# A minibinder against a Planctomycetota FHA domain

The binder covers a surface made of loops on an FHA domain-containing protein from Planctomycetota. The patch combines positively charged arginines, nonpolar proline and isoleucine side chains, and small polar groups. The binder has 66 residues and meets it with its second and third helices and the loop between them.

Target sequence: MPSLTIITGSQAGTTFELASRTLSVGRDPARDMQIIDPRVSRKHAVVRLVDNRHAITPTKAKNGVLVNGREIEGEVVLSDGDEITLGQTVLRFRLETDGDATNAVHHRKVADTRARDANTLR

Starting binder: SREEVRRMMEKIKAFFKEHPEIEPELKPHLQVLKDEYKAGELSDKEMYAYLLSVKKLLKKWKAKNQ

Backbone model:
Amino acid sequence: MPSLTIITGSQAGTTFELASRTLSVGRDPARDMQIIDPRVSRKHAVVRLVDNRHAITPTKAKNGVLVNGREIEGEVVLSDGDEITLGQTVLRFRLETDGDATNAVHHRKVADTRARDANTLR
Amino acid sequence: SREEVRRMMEKIKAFFKEHPEIEPELKPHLQVLKDEYKAGELSDKEMYAYLLSVKKLLKKWKAKNQ
């Protein structure tokens, strides 16, 4: 399953599985993807499936949405490895990998994904 | 209620006393919430939901950093 993983700050390791339905992104706890960051708007962006690829669109993003360091104004299709910046928070986009370890970690929704990626593989 | 909000805020402050290293990251977020709440932009219920989300993050962070 395609996913977005927070890679910065105290939320690091939090992974959101991307569905075929539109997902809401923002600081508000009622968002599908809550980003606890003072520079993120309550309703900041949406992620939706466009032609079998996930895309992100800013909604009421006072501080914008960056993809790979570049602020976007409209809908942008995400590629594997893309970094999305919302306020001070960075997320990594991953297309589904066929590796068992990555899928197992993702399905358990464990915040310790970094520990498995960095230390277990040694 | 306002009292529930106050109690949740005290729990978060107590957490920061035990784990001061996380406070600088979250203090700006809490300040934004306090400002919105004082401005009447958040109801008691909404403010509580925001604070509960912070408490859940802190609990998860503590478990990861043991």
């Amino acid at each position: 399953m395609p996913s977005l993983t927070i890679i910065t700050g105290s939320q690091a390791g939090t992974t959101f599985e991307l569905a075929s339905r539109t997902l809401s992104v923002g600081r508000d706890p009622a968002r599908d993807m809550q980003i606890i960051d003072p520079r993120v708007s309550r309703k900041h962006a949406v992620v939706r499936l466009v032609d079998n690829r996930h895309a992100i669109t800013p909604t009421k993003a006072k501080n914008g949405v960056l993809v790979n360091g570049r602020e976007i104004e409209g809908e942008v299709v995400l590629s594997d490895g893309d970094e999305i910046t919302l306020g001070q928070t960075v997320l990594r986009f991953r297309l589904e990998t066929d590796g068992d370890a990555t899928n197992a970690v993702h399905h358990r929704k464990v915040a310790d994904t970094r520990a498995r990626d960095a230390n277990t593989l040694r | 209620s306002r009292e529930e909000v106050r109690r949740m805020m005290e729990k978060i402050k107590a957490f920061f006393k035990e784990h001061p290293e996380i406070e600088p990251e979250l203090k700006p977020h809490l300040q934004v919430l306090k400002d919105e709440y004082k401005a009447g932009e958040l109801s008691d219920k909404e403010m509580y939901a925001y604070l509960l989300s912070v408490k859940k993050l802190l609990k998860k962070w503590k478990a990861k950093n043991q």

All structures and mutation outcomes here are computed predictions, not measurements. Each mutant is made from the working design, the best one up to that point, and compared with it. Mutated residues always belong to the binder.

Mutant 1. L57I alters a helix 3 leucine that rests against the target's Gln11 and Ile36. Carrying L57I, the binder is predicted to attach much less firmly, and no reliable complex emerges. Isoleucine is equally nonpolar but branches closer to the backbone, so shape probably matters here. Leu57 stays.

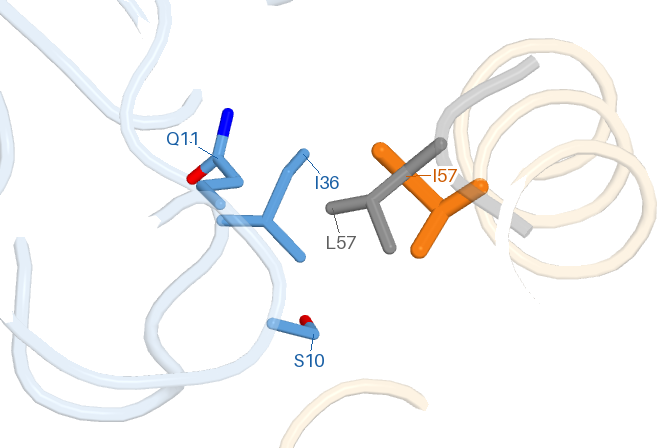
L57I beside target Ser10, Gln11 and Ile36, with the old side chain in gray, the new one in orange and target residues in blue. Each close-up shows one of several predicted models, with close polar atoms joined by dashes; the text counts only contacts that most of the models share.

Mutant 2. S53T/K64E changes two helix 3 residues: Ser53 hydrogen-bonds to target Gln34, and Lys64 to the backbone of target Ala12. Predicted recognition of the target is far poorer than in the working design, and the binder's placement becomes uncertain. Threonine's extra methyl may crowd its site, and glutamate cannot donate a hydrogen bond as lysine does, but either mutation could be responsible. Neither is kept.

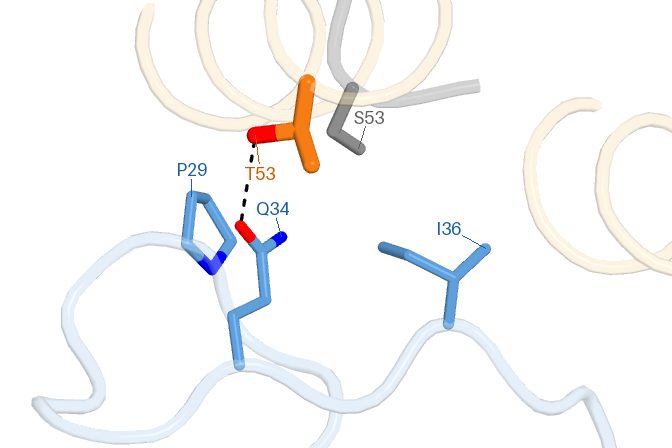
S53T with target Pro29, Gln34 and Ile36.

Mutant 3. R6K/K59E replaces Arg6 in helix 1 and Lys59 in helix 3, neither of which steadily touches the target. Judged against the working design, the pair confers improved predicted binding. The new residues make no steady contact either, so the contacts do not explain the gain, and it cannot be assigned to one mutation. Both enter the working design.

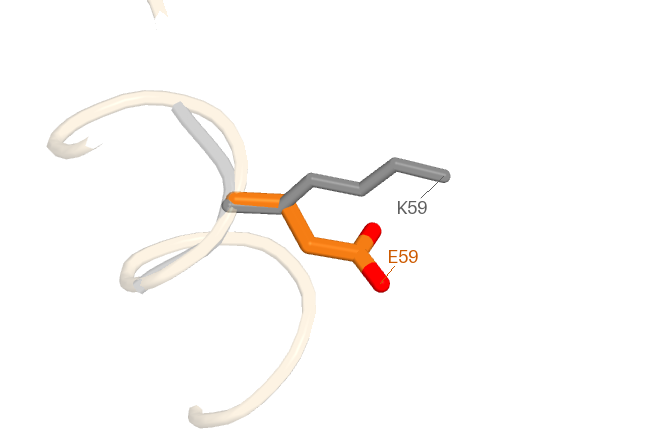
K59E, with no target residue near enough to be drawn.

Mutant 4. P28L replaces a helix 2 proline that lies against target Pro38. In the prediction, this seems to hurt binding badly, leaving no dependable bound arrangement. Proline offers a compact ring and restricts the backbone, and the longer leucine may disturb either the close fit or the local shape of the helix. Pro28 stays.

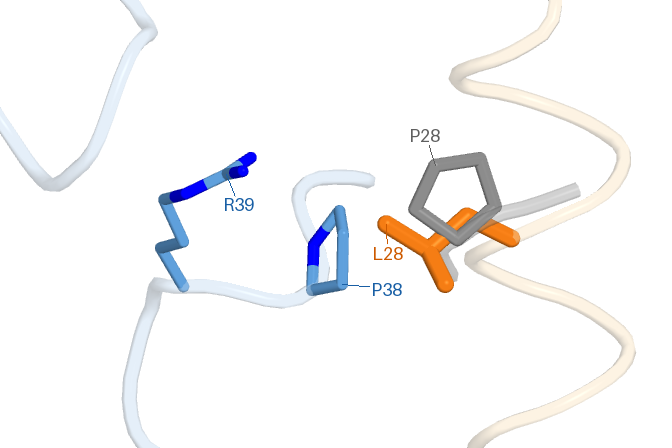
P28L with target Pro38 and Arg39.

Mutant 5. E36S changes the helix 2 glutamate that forms salt bridges with target Arg27 and Arg42. For this mutant, predicted association is strongly disfavored relative to the working design, and the complex cannot be modelled with confidence. Serine is short and neutral, so it presumably can neither reach the arginines nor balance their charge. The mutation is dropped.

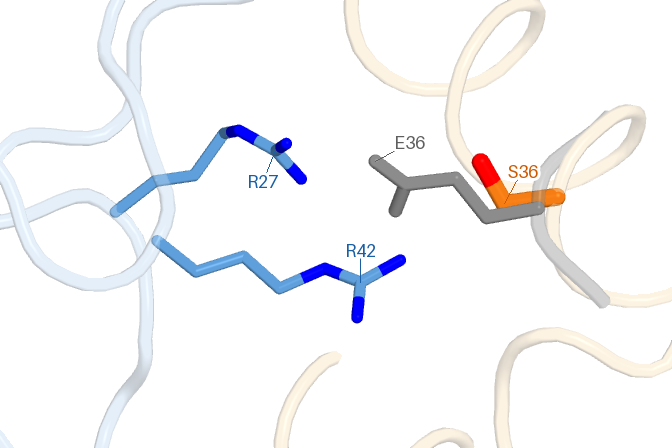
E36S laid onto the working design's pose, with target Arg27 and Arg42.

Mutant 6. Y50Q/W61T replaces two aromatic residues of helix 3. Tyr50 lies against target Arg27, Asp28 and Pro29, and Trp61 against target Ser10. The pair is predicted to leave the binder far less able to bind. Gln50 retains only Pro29, and Thr61 just grazes Ser10. Binder Glu41 gains a backbone hydrogen bond with target Arg42, and binder Leu57 reaches Ser10, but these do not compensate. Losing broad ring surfaces is the likely cost, though each mutation's share is unknown. Both rings stay.

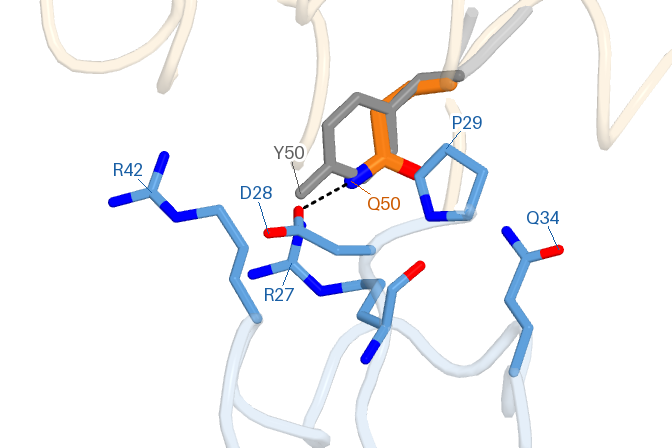
Y50Q with target Arg27, Asp28, Pro29, Gln34 and Arg42.

Mutant 7. L26K/H29F alters helix 2, where Leu26 lightly brushes target Ser10 and Ile36, and His29 sits against target Arg27, Ile36 and Pro38. With these mutations, the binder is expected to attach much less firmly. Yet Lys26 hydrogen-bonds to the Ile36 backbone, Phe29 adds target Asp37 to the histidine's contacts, and binder Ala49 meets target Pro29. Placing a charge in a leucine's sheltered position may cost more than these contacts return, although the two mutations are not separated. Neither is kept.

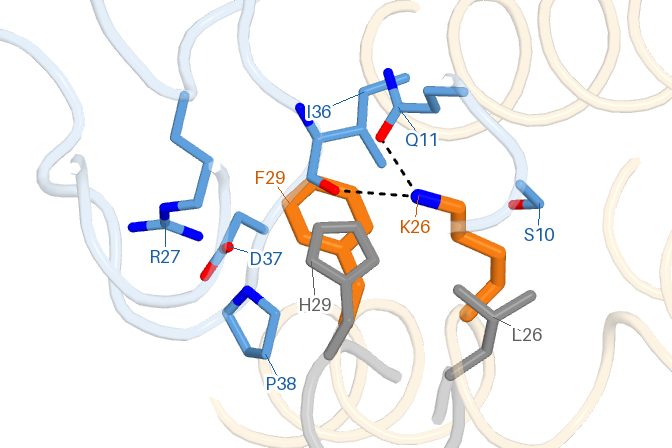
L26K/H29F with target Ser10, Gln11, Arg27, Ile36, Asp37 and Pro38.

Mutant 8. L42Y changes a leucine in the binder's loop that only skims target Arg42. In this mutant, computed recognition of the target is far poorer than in the working design. Tyr42 does settle against the arginine, so lost contact there is not the explanation. The bulky ring may instead disturb the loop or the nearby salt bridges. It is not carried forward.

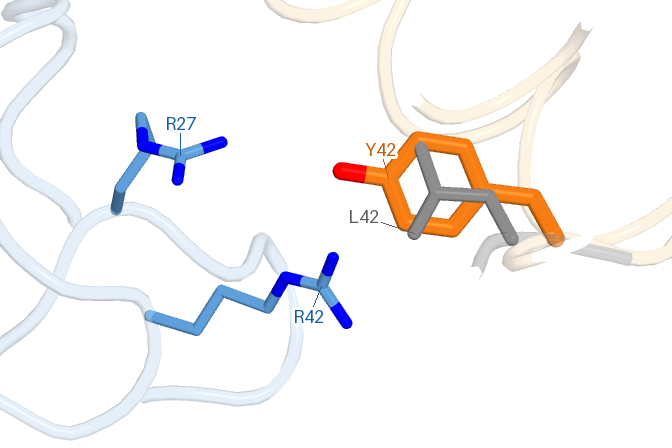
L42Y with target Arg27 and Arg42.

Mutant 9. L42N puts asparagine in place of the same leucine at the fringe of target Arg42. Judged against the working design, it confers essentially no change in predicted binding. Asn42 hydrogen-bonds to the arginine, with no net benefit. Together with the tyrosine result, this suggests that size matters more than polarity here. Leu42 stays.

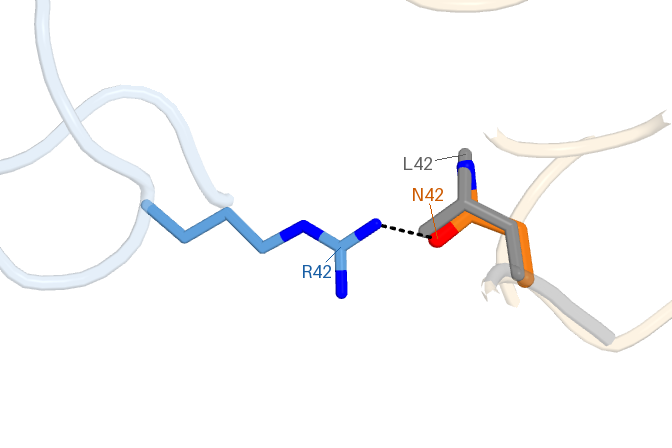
L42N with target Arg42.

Mutant 10. E36K reverses the charge of the glutamate paired with target Arg27 and Arg42. This seems to hurt predicted binding severely, and the binder finds no well-defined position. Lysine would both remove the salt bridges and face two like charges, which probably repel it. Glu36 stays.

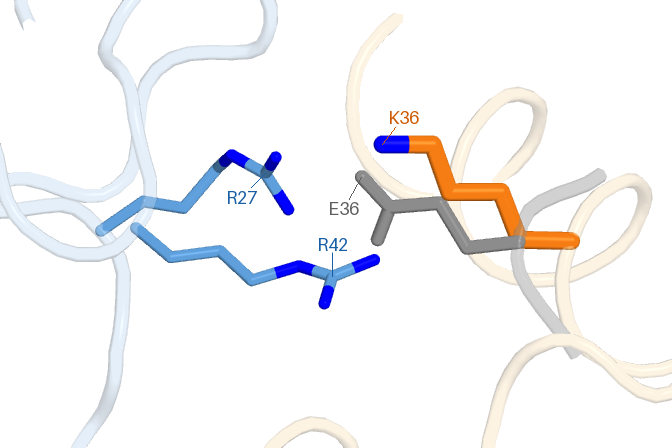
E36K laid onto the working design's pose, with target Arg27 and Arg42.

Mutant 11. E41Y replaces the loop glutamate that forms a salt bridge with target Arg42. Predicted association is disfavored relative to the working design. Tyr41 makes only glancing contact with the arginine, and the missing charge pair is a plausible cause. The loss is smaller than those at binder position 36, suggesting a supporting role for Glu41, which is retained.

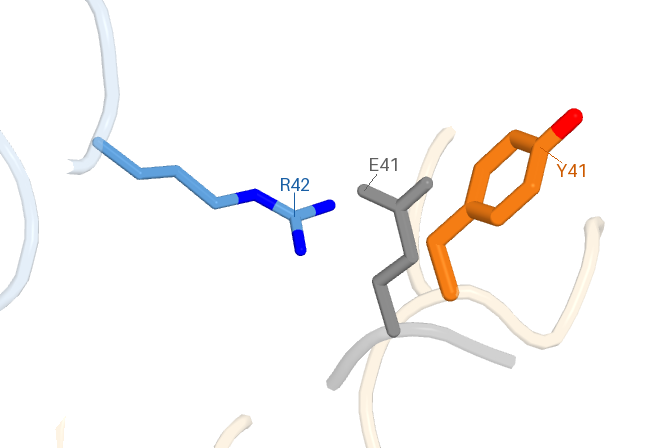
E41Y with target Arg42.

Mutant 12. Y50F removes the hydroxyl from the ring that covers target Arg27, Asp28 and Pro29. The mutant is predicted to be less able to bind. Phe50 keeps those contacts and also reaches target Arg42, against which binder Leu42 now packs and binder Glu41 gains a backbone hydrogen bond. The contacts do not account for the decline, though the hydroxyl may suit these charged surroundings better than a bare ring. Tyr50 stays.

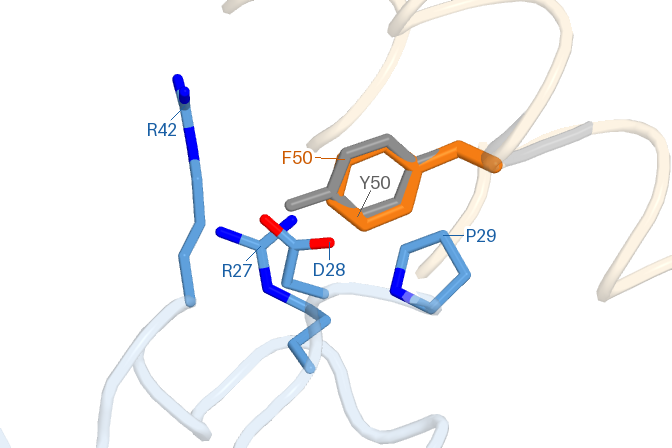
Y50F with target Arg27, Asp28, Pro29 and Arg42, the old binder laid onto the new pose.

Mutant 13. E36D shortens the acidic partner of target Arg27 and Arg42 by one methylene. Carrying E36D, the binder is predicted to attach far less firmly, with no trustworthy docking arrangement. Because the charge is preserved, the position appears to need glutamate's reach as well, and glutamate's greater tendency to form helix may also contribute. Glu36 is kept.

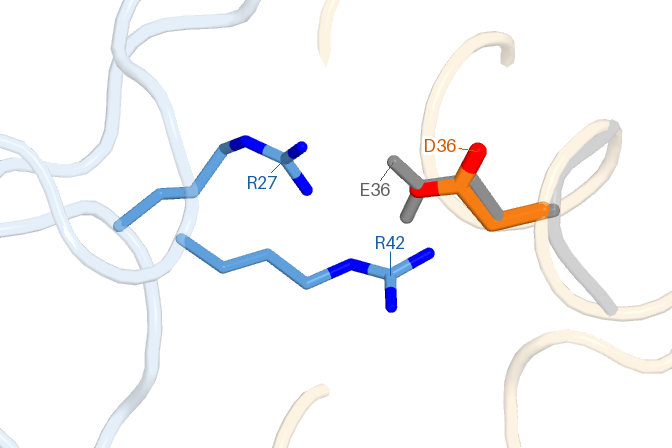
E36D laid onto the working design's pose, with target Arg27 and Arg42.

Mutant 14. H29Y replaces the histidine lying against target Arg27, Ile36 and Pro38. Predicted recognition of the target is improved over the working design. Tyr29 keeps these contacts, extends to target Asp37 and hydrogen-bonds to the Arg27 backbone, while binder Leu57 reaches target Ser10. A larger ring with a polar tip probably fits this partly polar site better. Phenylalanine touched the same residues in mutant 7, but L26K came with it, so the hydroxyl's value remains unclear. H29Y joins the working design.

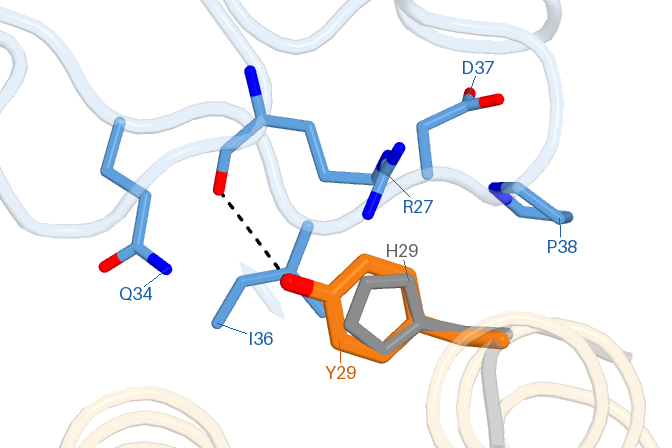
H29Y with target Arg27, Gln34, Ile36, Asp37 and Pro38.

Mutant 15. V54L changes a helix 3 valine that has no steady contact with the target. Judged against the working design, it confers improved predicted binding. Leu54 just reaches target Ile36, while binder Tyr29 loses its hydrogen bond to the Arg27 backbone and binder Leu57 loses contact with target Ser10. Those interactions therefore seem dispensable. The contacts explain little of the gain, but leucine favors helices more than valine and may fill space behind the interface. V54L is carried forward.

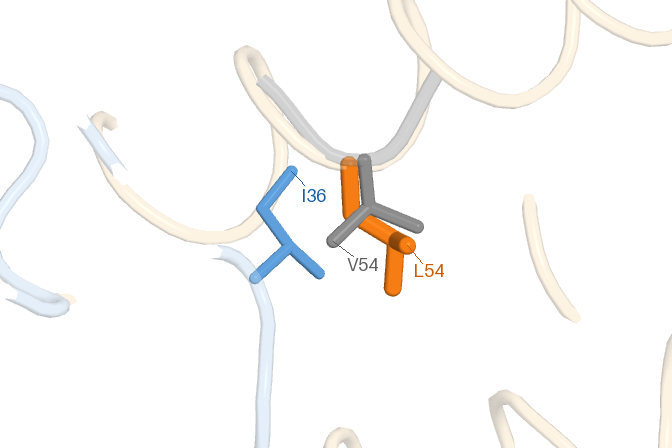
V54L with target Ile36.

Mutant 16. V32Y enlarges a helix 2 residue that rests on target Pro38. According to the prediction, it seems to hurt binding greatly, and no credible complex forms. Valine probably fills a narrow gap where a tyrosine ring would hold the surfaces apart. Val32 stays.

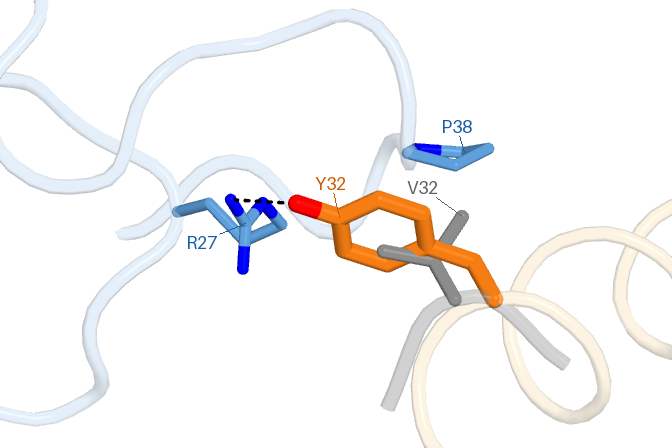
V32Y with target Arg27 and Pro38.

Mutant 17. E25T/S53F changes two polar contacts. Glu25 in helix 2 lies along target Gly9 and Ser10, hydrogen-bonding to both the backbone and side chain of Ser10, and Ser53 bonds to target Gln34. Predicted association is heavily disfavored relative to the working design, and the binding mode is unresolved. Threonine may be too short to replace the glutamate, and phenylalanine is bulky and lacks serine's hydroxyl. Either could explain the loss, and both are dropped.

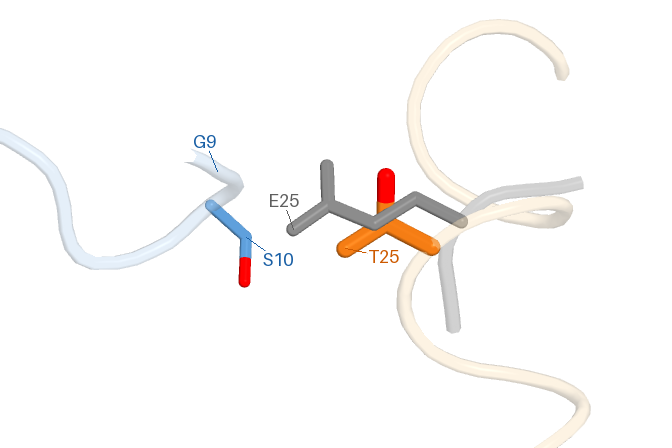
E25T with target Gly9 and Ser10.

Mutant 18. E25Y/W61A replaces the glutamate that bonds to target Ser10 and the tryptophan that covers the same serine. The pair is expected to leave the binder much less able to bind. Tyr25 touches only target Gly9, and Ala61 has no steady contact, although binder Leu26 now packs against Ser10. The loss of both hydrogen bonds and ring contact at this loop is the likely cause, with neither mutation isolated. The working design is unchanged.

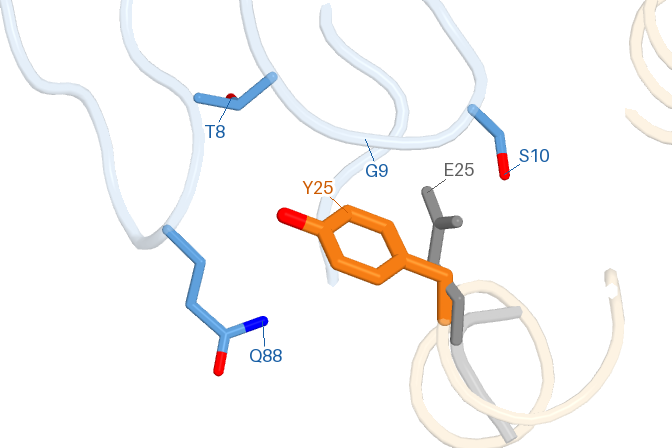
E25Y with target Thr8, Gly9, Ser10 and Gln88.

Mutant 19. L26Q makes a polar residue of the leucine that brushes target Ser10 and Ile36. Carrying L26Q, the binder is predicted to attach less firmly. Gln26 hydrogen-bonds to Ser10, but binder Ile22 loses its contact with that serine. As with lysine in mutant 7, a new hydrogen bond accompanies a poorer result, suggesting that the leucine's nonpolar packing is worth more. Leu26 stays.

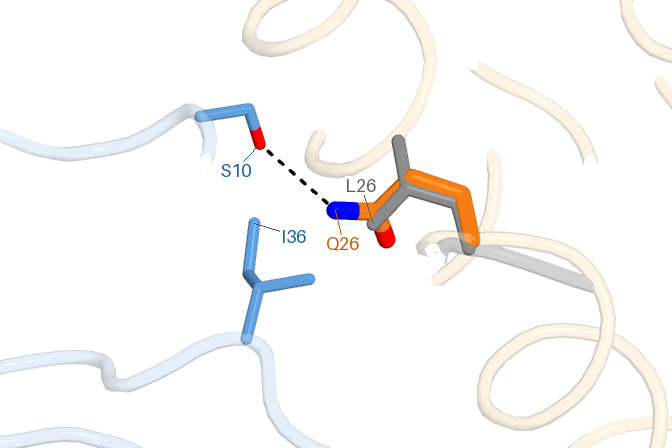
L26Q with target Ser10 and Ile36, the old binder laid onto the new pose.

The best design overall is mutant 15, which carries R6K/H29Y/V54L/K59E. It is predicted to bind far better than the starting binder, and its interface is modelled with confidence.

Final binder: SREEVKRMMEKIKAFFKEHPEIEPELKPYLQVLKDEYKAGELSDKEMYAYLLSLKKLLEKWKAKNQ

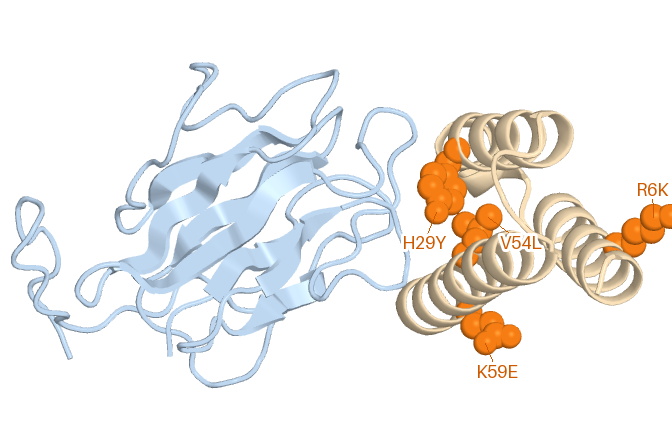
The final complex, with the target in pale blue, the binder in pale orange and the side chains that differ from the start as orange spheres.

Against this target, the predictions favor a glutamate at binder position 36, with both the charge and the length to pair with target Arg27 and Arg42. Glu41 supports it, although its contact with Arg42 in the final model is a backbone hydrogen bond rather than a salt bridge. Tyrosines are favored at binder positions 29 and 50, the first spanning target Arg27 and Ile36 to Pro38, the second covering target Arg27 to Pro29.

The nonpolar contacts appear to need an exact fit: compact binder Pro28 and Val32 against target Pro38, and Leu57 against target Gln11 and Ile36. Leucine is also preferred at binder positions 26 and 54. Binder Ile22, Glu25 and Trp61 surround target Ser10, while binder Ser53 and Lys64 supply hydrogen bonds to target Gln34 and the Ala12 backbone. These are sensible to retain, though Ile22 is untested and the others were changed only in pairs.

The predictions argue against shortening, neutralizing or reversing Glu36, adding bulk at binder positions 28, 32 or 42, placing isoleucine at 57, or making position 26 polar. An extra contact or hydrogen bond is not in itself a sign of better predicted binding on this surface.